An arginine rises from a β-strand on the target, an RHS repeat domain-containing protein from Gallibacterium anatis, among hydrophobic side chains and short loops. The binder facing it is an antibody Fv. Everything said here about structures and binding comes from computer prediction, not measurement.

Target: MKRTFADGSTVKMERNSLGQLLSQTDSAGRTTAYRYNELGQITQISIGEQKQLFEYNDKGYLITQIDA

Starting binder: VH: EVQLVESGGGLVQPGGSLRLSCAASGFPLYLYEMSWVRQAPGKGLEWVSVILLGGGTDYADSVKGRFTISRHNSKNTLYLQMNSLRAEDTAVYYCARNGLQYDVWGQGTTVTVSS VL: DIVMTQSPSFLSASVGDRVTITCRASQGIGSKLAWYQQKPGKAPKLLIYAASKLHSGVPSRFSGSGSGTEFTLTISSLQPEDFATYYCQQYYGELPWTFGQGTKLEIK

This is the structural model for those sequences.
Amino acid sequence: MKRTFADGSTVKMERNSLGQLLSQTDSAGRTTAYRYNELGQITQISIGEQKQLFEYNDKGYLITQIDA
Amino acid sequence: EVQLVESGGGLVQPGGSLRLSCAASGFPLYLYEMSWVRQAPGKGLEWVSVILLGGGTDYADSVKGRFTISRHNSKNTLYLQMNSLRAEDTAVYYCARNGLQYDVWGQGTTVTVSS
Amino acid sequence: DIVMTQSPSFLSASVGDRVTITCRASQGIGSKLAWYQQKPGKAPKLLIYAASKLHSGVPSRFSGSGSGTEFTLTISSLQPEDFATYYCQQYYGELPWTFGQGTKLEIK
């Protein structure tokens, strides 16, 4: 799916069957990808070869963020 | 634990402005798509605006050009700047987190636009 | 925009009854449908997502079914705390992700 923002920029978006954003690709072809745990919390954001990892405690608080 | 709390609602005359705030606790706001959803008295739910994971924003046609959604990541707070308010903007305004769909809602803040 | 139409708009039922609320989409949406419960003076609460998946903490008397254009929310044995308005919402494709107009359920 494609979305045009107010500044004229566009992204293509892919969503899973739960409606969660799996990826978005800007007009320059850069793709950001997302992964989720079973509670709907983001566990990974990827842009190219760059990754950010996220971990949560049982109360839902973010306890770890790692830039890879 | 995980919660959203709206504030900033009130009585305002047509043409006036208000800024709504939505303070998030228990989760980092910037890791979720966040929406404003409103409900006019006695009416159903109406989506108003969203801020997407990449920072892109969108608006319902009825509010485009008048409302601006934004967030402040270090304050973990979502905002809705409402300008040029009209009587039909009278509603309870909710902020909602899009996890497994809108799985967290605030209590709402009431905006009344009346002469 | 995808129009979501709920039926009935109002429903009155007794404790213990089986209640069914229908939501119809103006085009096929697969299973990308959520149900919300809203009690007077309160925020909506997510009941069901992906047409049939029960959200955490929601009583098992609630169930959802359907795909494509026709969806149902069923309460198998109505309880006094189920007095509320129920909304469906589609999240298929591009924004806006629209809500149905609501079904008000009154307990006799």

Heavy- and light-chain residues carry the prefixes H: and L:, target residues have none, and numbering runs sequentially along each chain. At the outset, that arginine, R15, forms a salt bridge with H:E33, while R3 pairs with H:D58. Each candidate is built on the reference, the best design so far, and compared with it.

## Candidate 1: L:E94V

L:E94, in CDR-L3, rests against M1. Carrying L:E94V, the binder is predicted to bind about as well as the reference, which stays. Valine also rests on M1, so this contact seems not to need a charge.

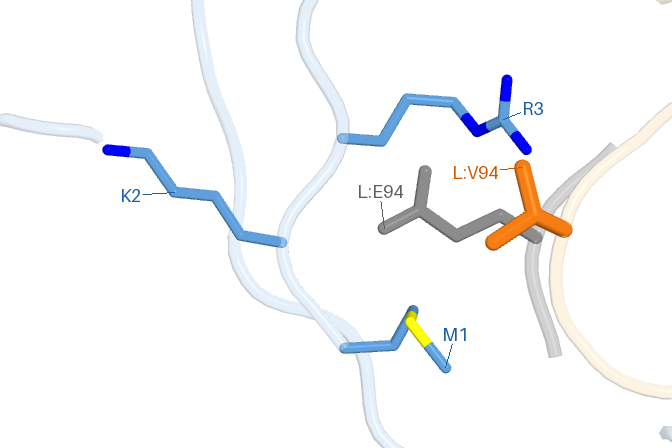
L:E94V near M1, K2 and R3, with the old side chain gray, the new one orange and target residues blue. The close-ups each come from a single predicted structure, whose polar contacts are dashed; the text counts only contacts that most of the models share.

## Candidate 2: H:L52H

H:L52, in CDR-H2, packs against F5. H:L52H probably leaves the binder holding the target more tightly in the model, and becomes the reference. Histidine lies against M13 instead, and L:L95 loses touch with R3. A flat, polar ring may better suit a spot between methionine and the charged R15.

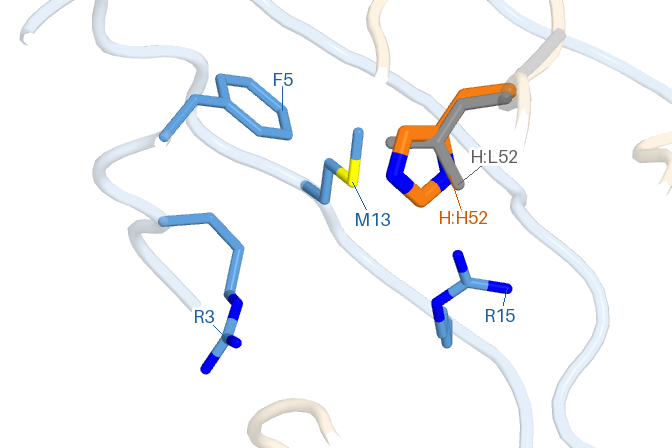
H:L52H with R3, F5, M13 and R15.

## Candidate 3: H:L31K + L:G93Q

H:L31, in CDR-H1, sits on I42 and F54, while L:G93 in CDR-L3 grazes M1. Introduced into the reference, the pair produces a large loss in predicted binding and is dropped. No reliable pose emerges. A charge on that hydrophobic patch is a plausible cause, but the changes cannot be separated.

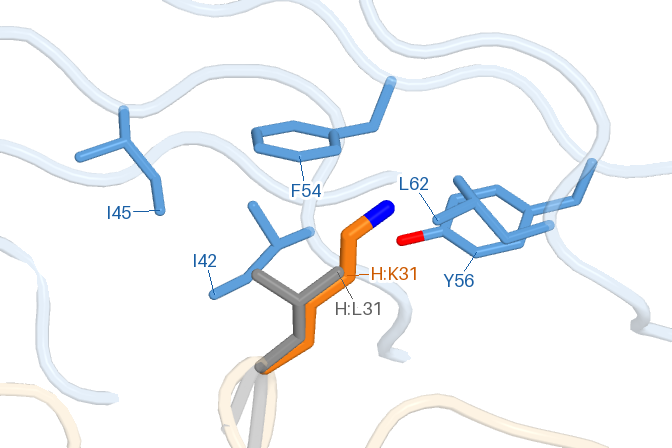
H:L31K, laid onto the earlier pose, near I42 and F54.

## Candidate 4: H:L31I

H:L31I alone gives the leucine on I42 and F54 a different branching. Where it is made, computed affinity falls steeply, and leucine stays. The model cannot place the binder with confidence. Isoleucine is just as greasy, so shape appears to matter here.

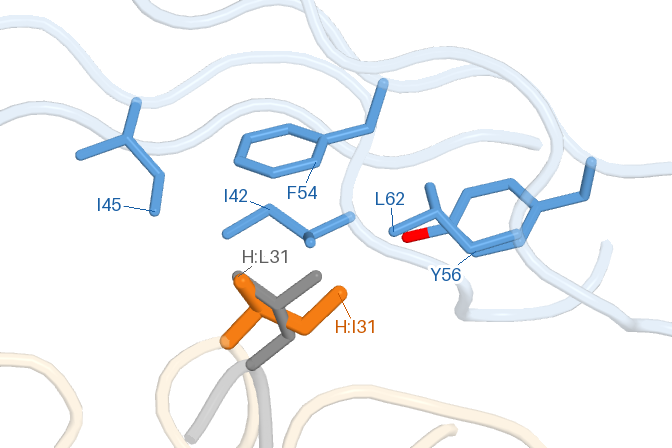
H:L31I beside I42, I45 and F54.

## Candidate 5: L:W97D

L:W97, in CDR-L3, lies against R15. The model suggests that L:W97D leaves affinity far lower than before, with no dependable pose, so tryptophan remains. Aspartate complements arginine's charge, but probably cannot replace a broad ring that can offer cation–π contact and support neighboring loops.

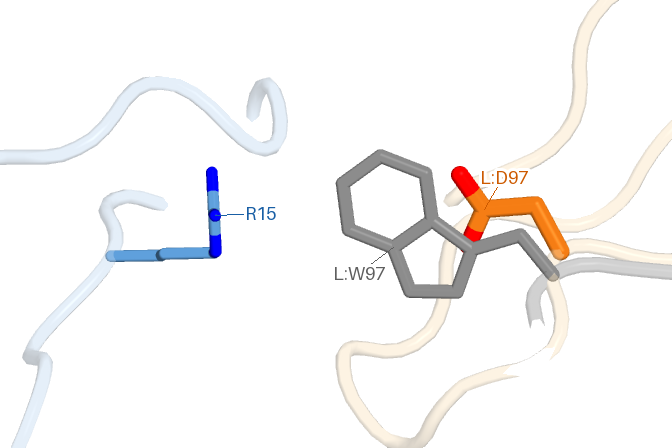
L:W97D next to R15.

## Candidate 6: H:Y32D

H:Y32, in CDR-H1, only brushes G40 and Q41. Carrying H:Y32D, the binder is expected to bind worse than the reference, which stands. Aspartate makes no lasting target contact. Such faint contacts hardly explain the loss; the ring may help shape its own loop.

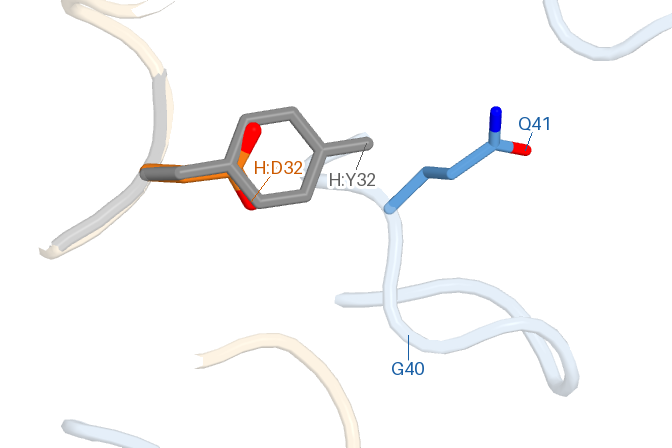
H:Y32D near G40 and Q41.

## Candidate 7: H:G99D

H:G99, in CDR-H3, just reaches Q20 and G40. H:G99D probably leaves the binder far more loosely bound in the model, and is discarded. The pose becomes uncertain. There may be no room for a side chain, or the loop may need glycine's flexibility.

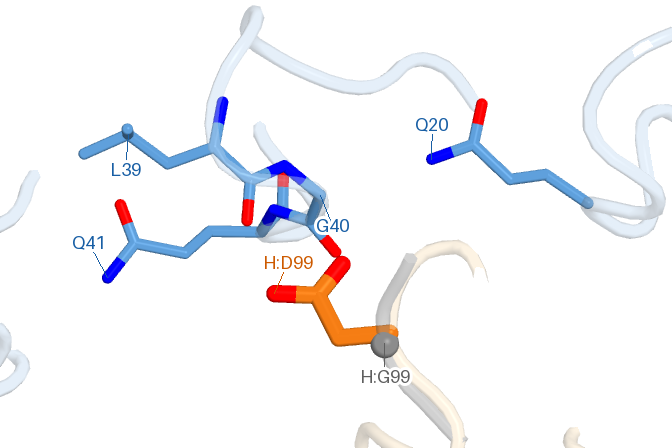
H:G99D, laid onto the earlier pose, near Q20 and G40.

## Candidate 8: H:L53V

H:L53, in CDR-H2, nestles among L21, Y34 and I42, and its backbone hydrogen-bonds to Q24. Introduced into the reference, H:L53V produces a predicted loss in binding and is not kept. Valine retains Y34 and I42 but loses L21 and the hydrogen bond, apparently too short to fill the site.

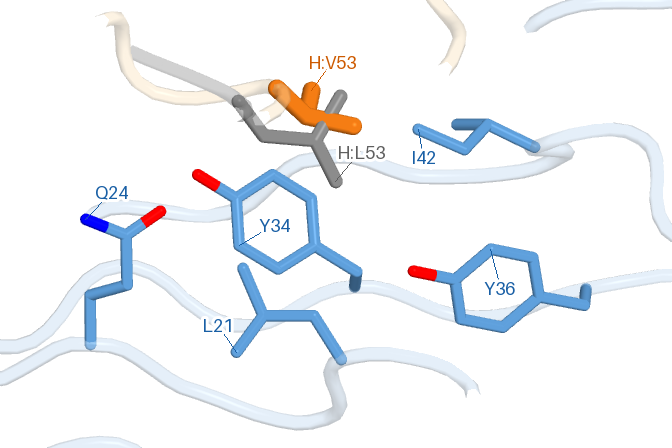
H:L53V among L21, Q24, Y34 and I42.

## Candidate 9: H:L31Y

H:L31Y puts a phenol ring where leucine meets I42 and F54. With this change, modelled affinity drops sharply, and the reference stands. No trustworthy pose is found. The larger side chain probably fits poorly, and its hydroxyl may lack a partner.

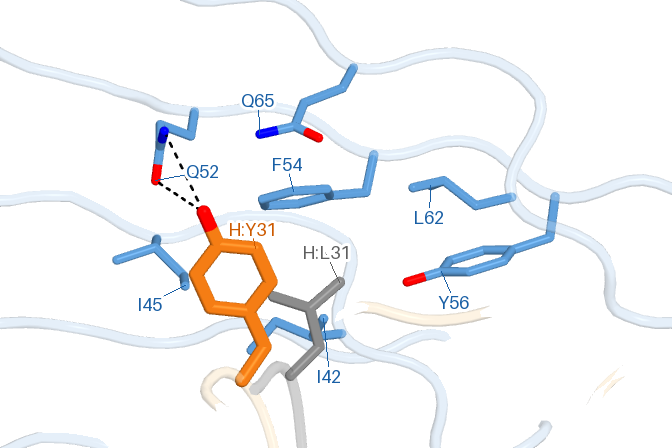
H:L31Y with I42, F54, Y56 and Q65.

## Candidate 10: H:L100K + L:G93N

H:L100, in CDR-H3, covers L39 and G40, and L:G93 skims M1. The model suggests that the pair leaves affinity much lower, without a settled pose, so neither is kept. Lysine may dislike the nonpolar contact, though losing the light-chain glycine could equally be responsible.

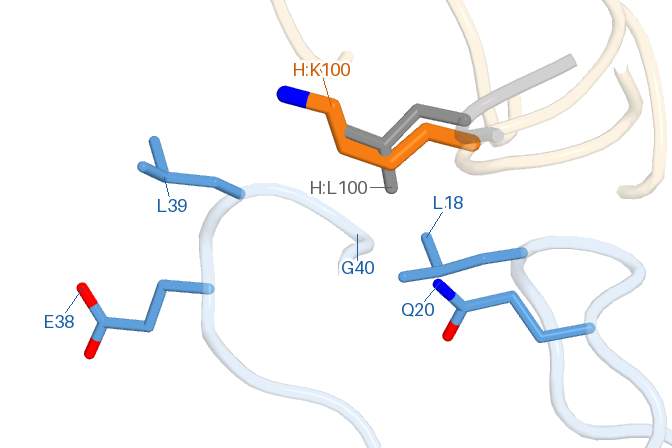
H:L100K near E38, L39 and G40.

## Candidate 11: H:G56Y

H:G56, in CDR-H2, has no consistent contact with the target. Carrying H:G56Y, the binder is predicted to bind better, and it becomes the reference. Tyrosine spreads across F5, V11, M13 and Q24. The gain likely comes from covering a largely hydrophobic stretch of strands that glycine cannot reach.

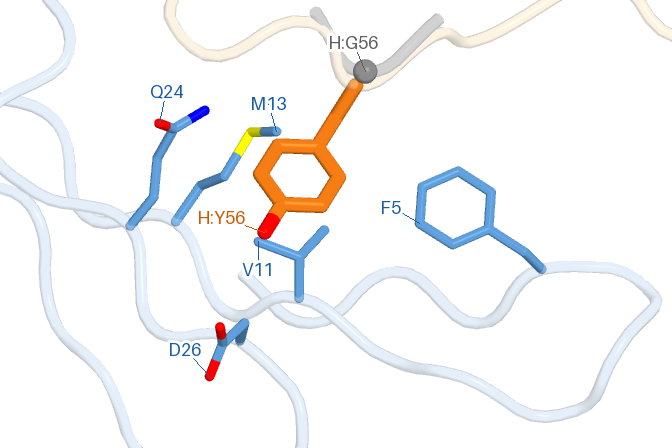
H:G56Y with F5, V11, M13 and Q24.

## Candidate 12: H:L31F

H:L31F offers I42 and F54 a plain aromatic ring in place of leucine. It probably leaves the binder less tightly bound in the model, and is set aside. Phenylalanine keeps both contacts, but the hydrogen bonds from H:Y30 to Q65 and from the H:L53 backbone to Q24 disappear. Its bulk may nudge the surrounding loops out of position.

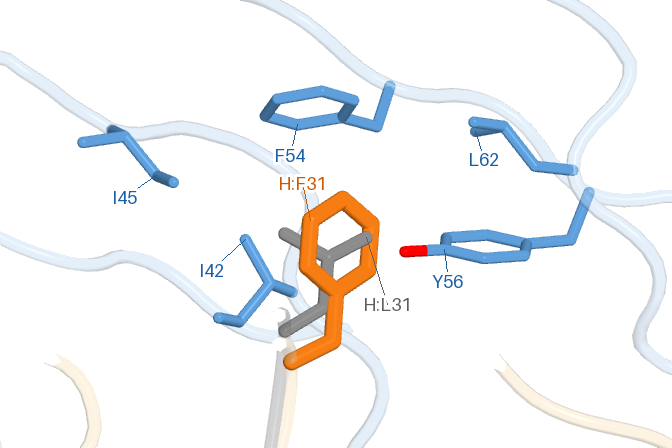
H:L31F beside I42 and F54.

## Candidate 13: H:L100M

H:L100M swaps the leucine over L39 and G40 for an unbranched side chain. Introduced into the reference, it produces no net change in predicted binding, so leucine stays. Methionine holds L39 and trades G40 for E38, suggesting that this loop accepts more than one hydrophobic shape.

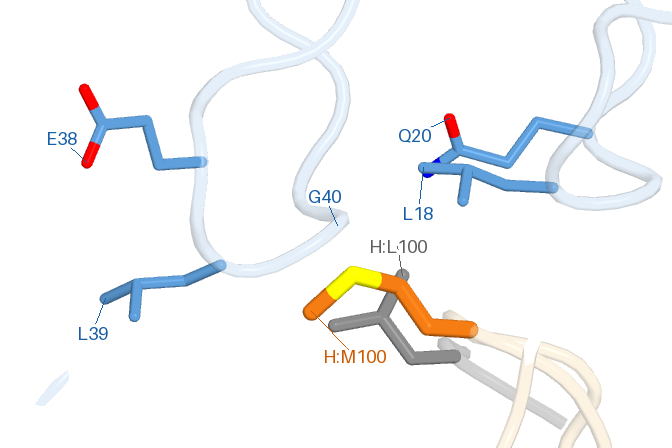
H:L100M with E38, L39 and G40.

## Candidate 14: H:E33L + H:G54D

H:E33, in CDR-H1, forms the salt bridge with R15, and H:G54 in CDR-H2 lightly touches Q24 and Y34. Where both changes are made, computed affinity plunges, and the pair is rejected. The binder has no convincing pose. Leucine cannot pair with arginine, and aspartate may crowd the strands; either could be the cause.

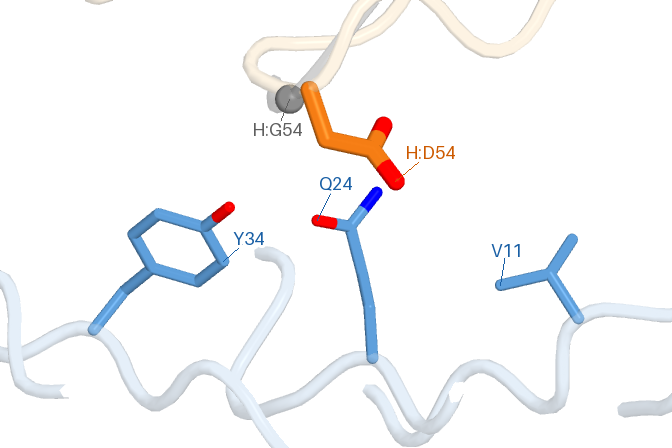
H:G54D, laid onto the earlier pose, near V11, Q24 and Y34.

## Candidate 15: H:G26D + H:L53P

H:G26, in CDR-H1, grazes Y61, while H:L53 contacts L21, Y34, I42 and, through its backbone, Q24. The model suggests that the pair leaves affinity lower than before, and the reference holds. Aspartate packs against Y61 and hydrogen-bonds to it. Proline, like valine, keeps only Y34 and I42, and H:L31 also slips off I42. These losses may outweigh the new bond, though neither change is tested alone.

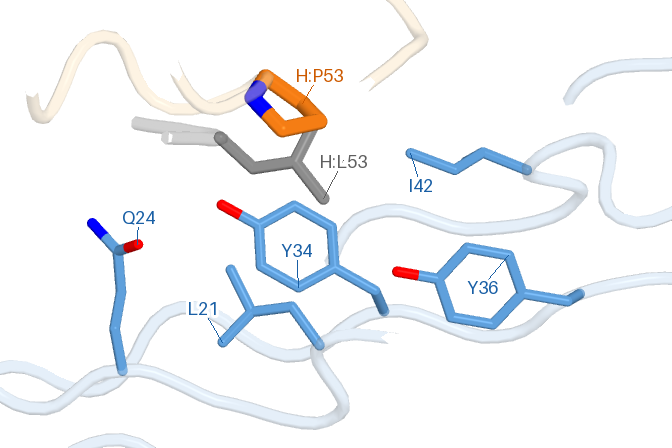
H:L53P among L21, Q24, Y34 and I42.

## Candidate 16: L:K32I + L:Y91H

L:K32, in CDR-L1, leans on S17, and L:Y91 in CDR-L3 on G19. Carrying both changes, the binder is expected to bind better and takes over as the reference. Isoleucine spans S17, L18 and G19, while histidine has no stable target contact. A hydrophobic side chain plausibly suits this uncharged loop, and the smaller ring may make room for it, so the credit stays with the pair.

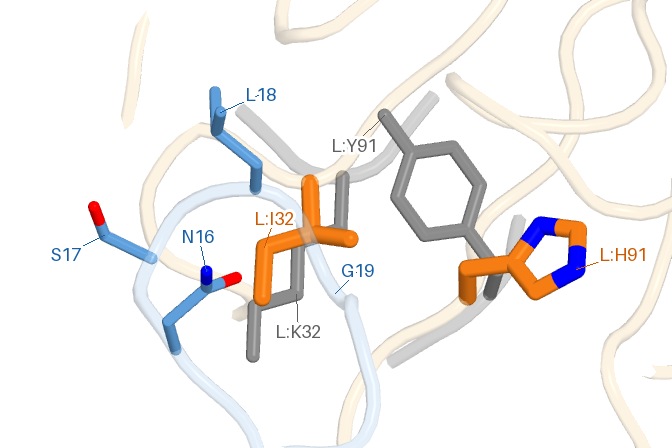
L:K32I + L:Y91H beside S17, L18 and G19.

## Candidate 17: H:L100Q + L:A50G

H:L100 lies over L39 and G40, and L:A50 in CDR-L2 brushes L18. Together the changes probably leave the binder less tightly bound in the model, and both are dropped. Glutamine keeps L39 and hydrogen-bonds to the E38 backbone, while glycine still brushes L18. The new bond may not repay the loss of hydrophobic cover, or glycine may loosen its loop.

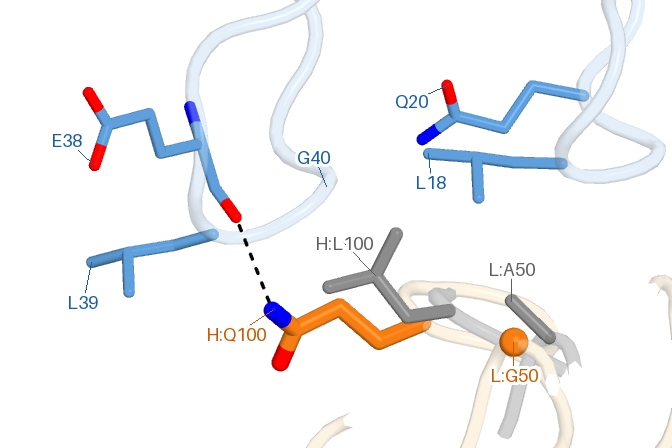
H:L100Q + L:A50G near L18, E38, L39 and G40.

## What the target wants

The best design carries H:L52H + H:G56Y + L:K32I + L:Y91H. It is predicted to bind far better than the start, with a confidently modelled interface.

Final binder: VH: EVQLVESGGGLVQPGGSLRLSCAASGFPLYLYEMSWVRQAPGKGLEWVSVIHLGGYTDYADSVKGRFTISRHNSKNTLYLQMNSLRAEDTAVYYCARNGLQYDVWGQGTTVTVSS VL: DIVMTQSPSFLSASVGDRVTITCRASQGIGSILAWYQQKPGKAPKLLIYAASKLHSGVPSRFSGSGSGTEFTLTISSLQPEDFATYYCQQHYGELPWTFGQGTKLEIK

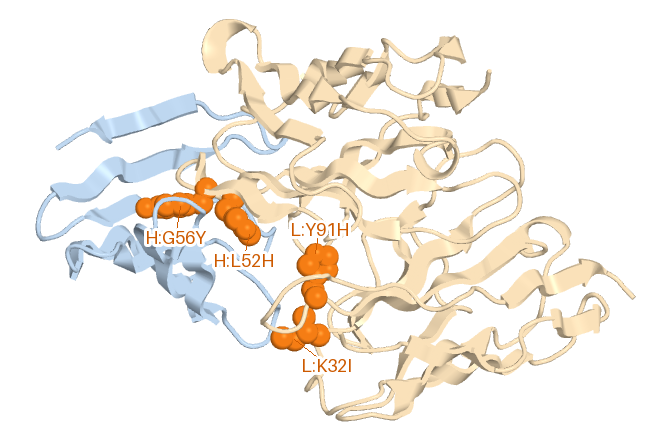
The final complex, with the target pale blue, the binder pale orange and side chains that differ from the start as orange spheres.

The predictions favor surrounding R15 with an acid at H:33, tryptophan at L:97 and histidine at H:52, which hydrogen-bonds to it in the final model. H:D58 pairs with R3, though it is never varied.

Elsewhere they favor well-fitted hydrophobic contact: leucine at H:31 for I42 and F54, leucine at H:53 for L21, Y34 and I42, and tyrosine at H:56 across F5, V11 and M13. Leucine or methionine serves at H:100, and isoleucine at L:32, together with histidine at L:91, suits the loop around L18.

They argue against reshaping H:31, shortening H:53, or putting aspartate at H:32, H:99 or L:97. Polar replacements at H:100 and the loss of glycine at H:54 or L:93 also deserve caution, although these appear only in paired changes.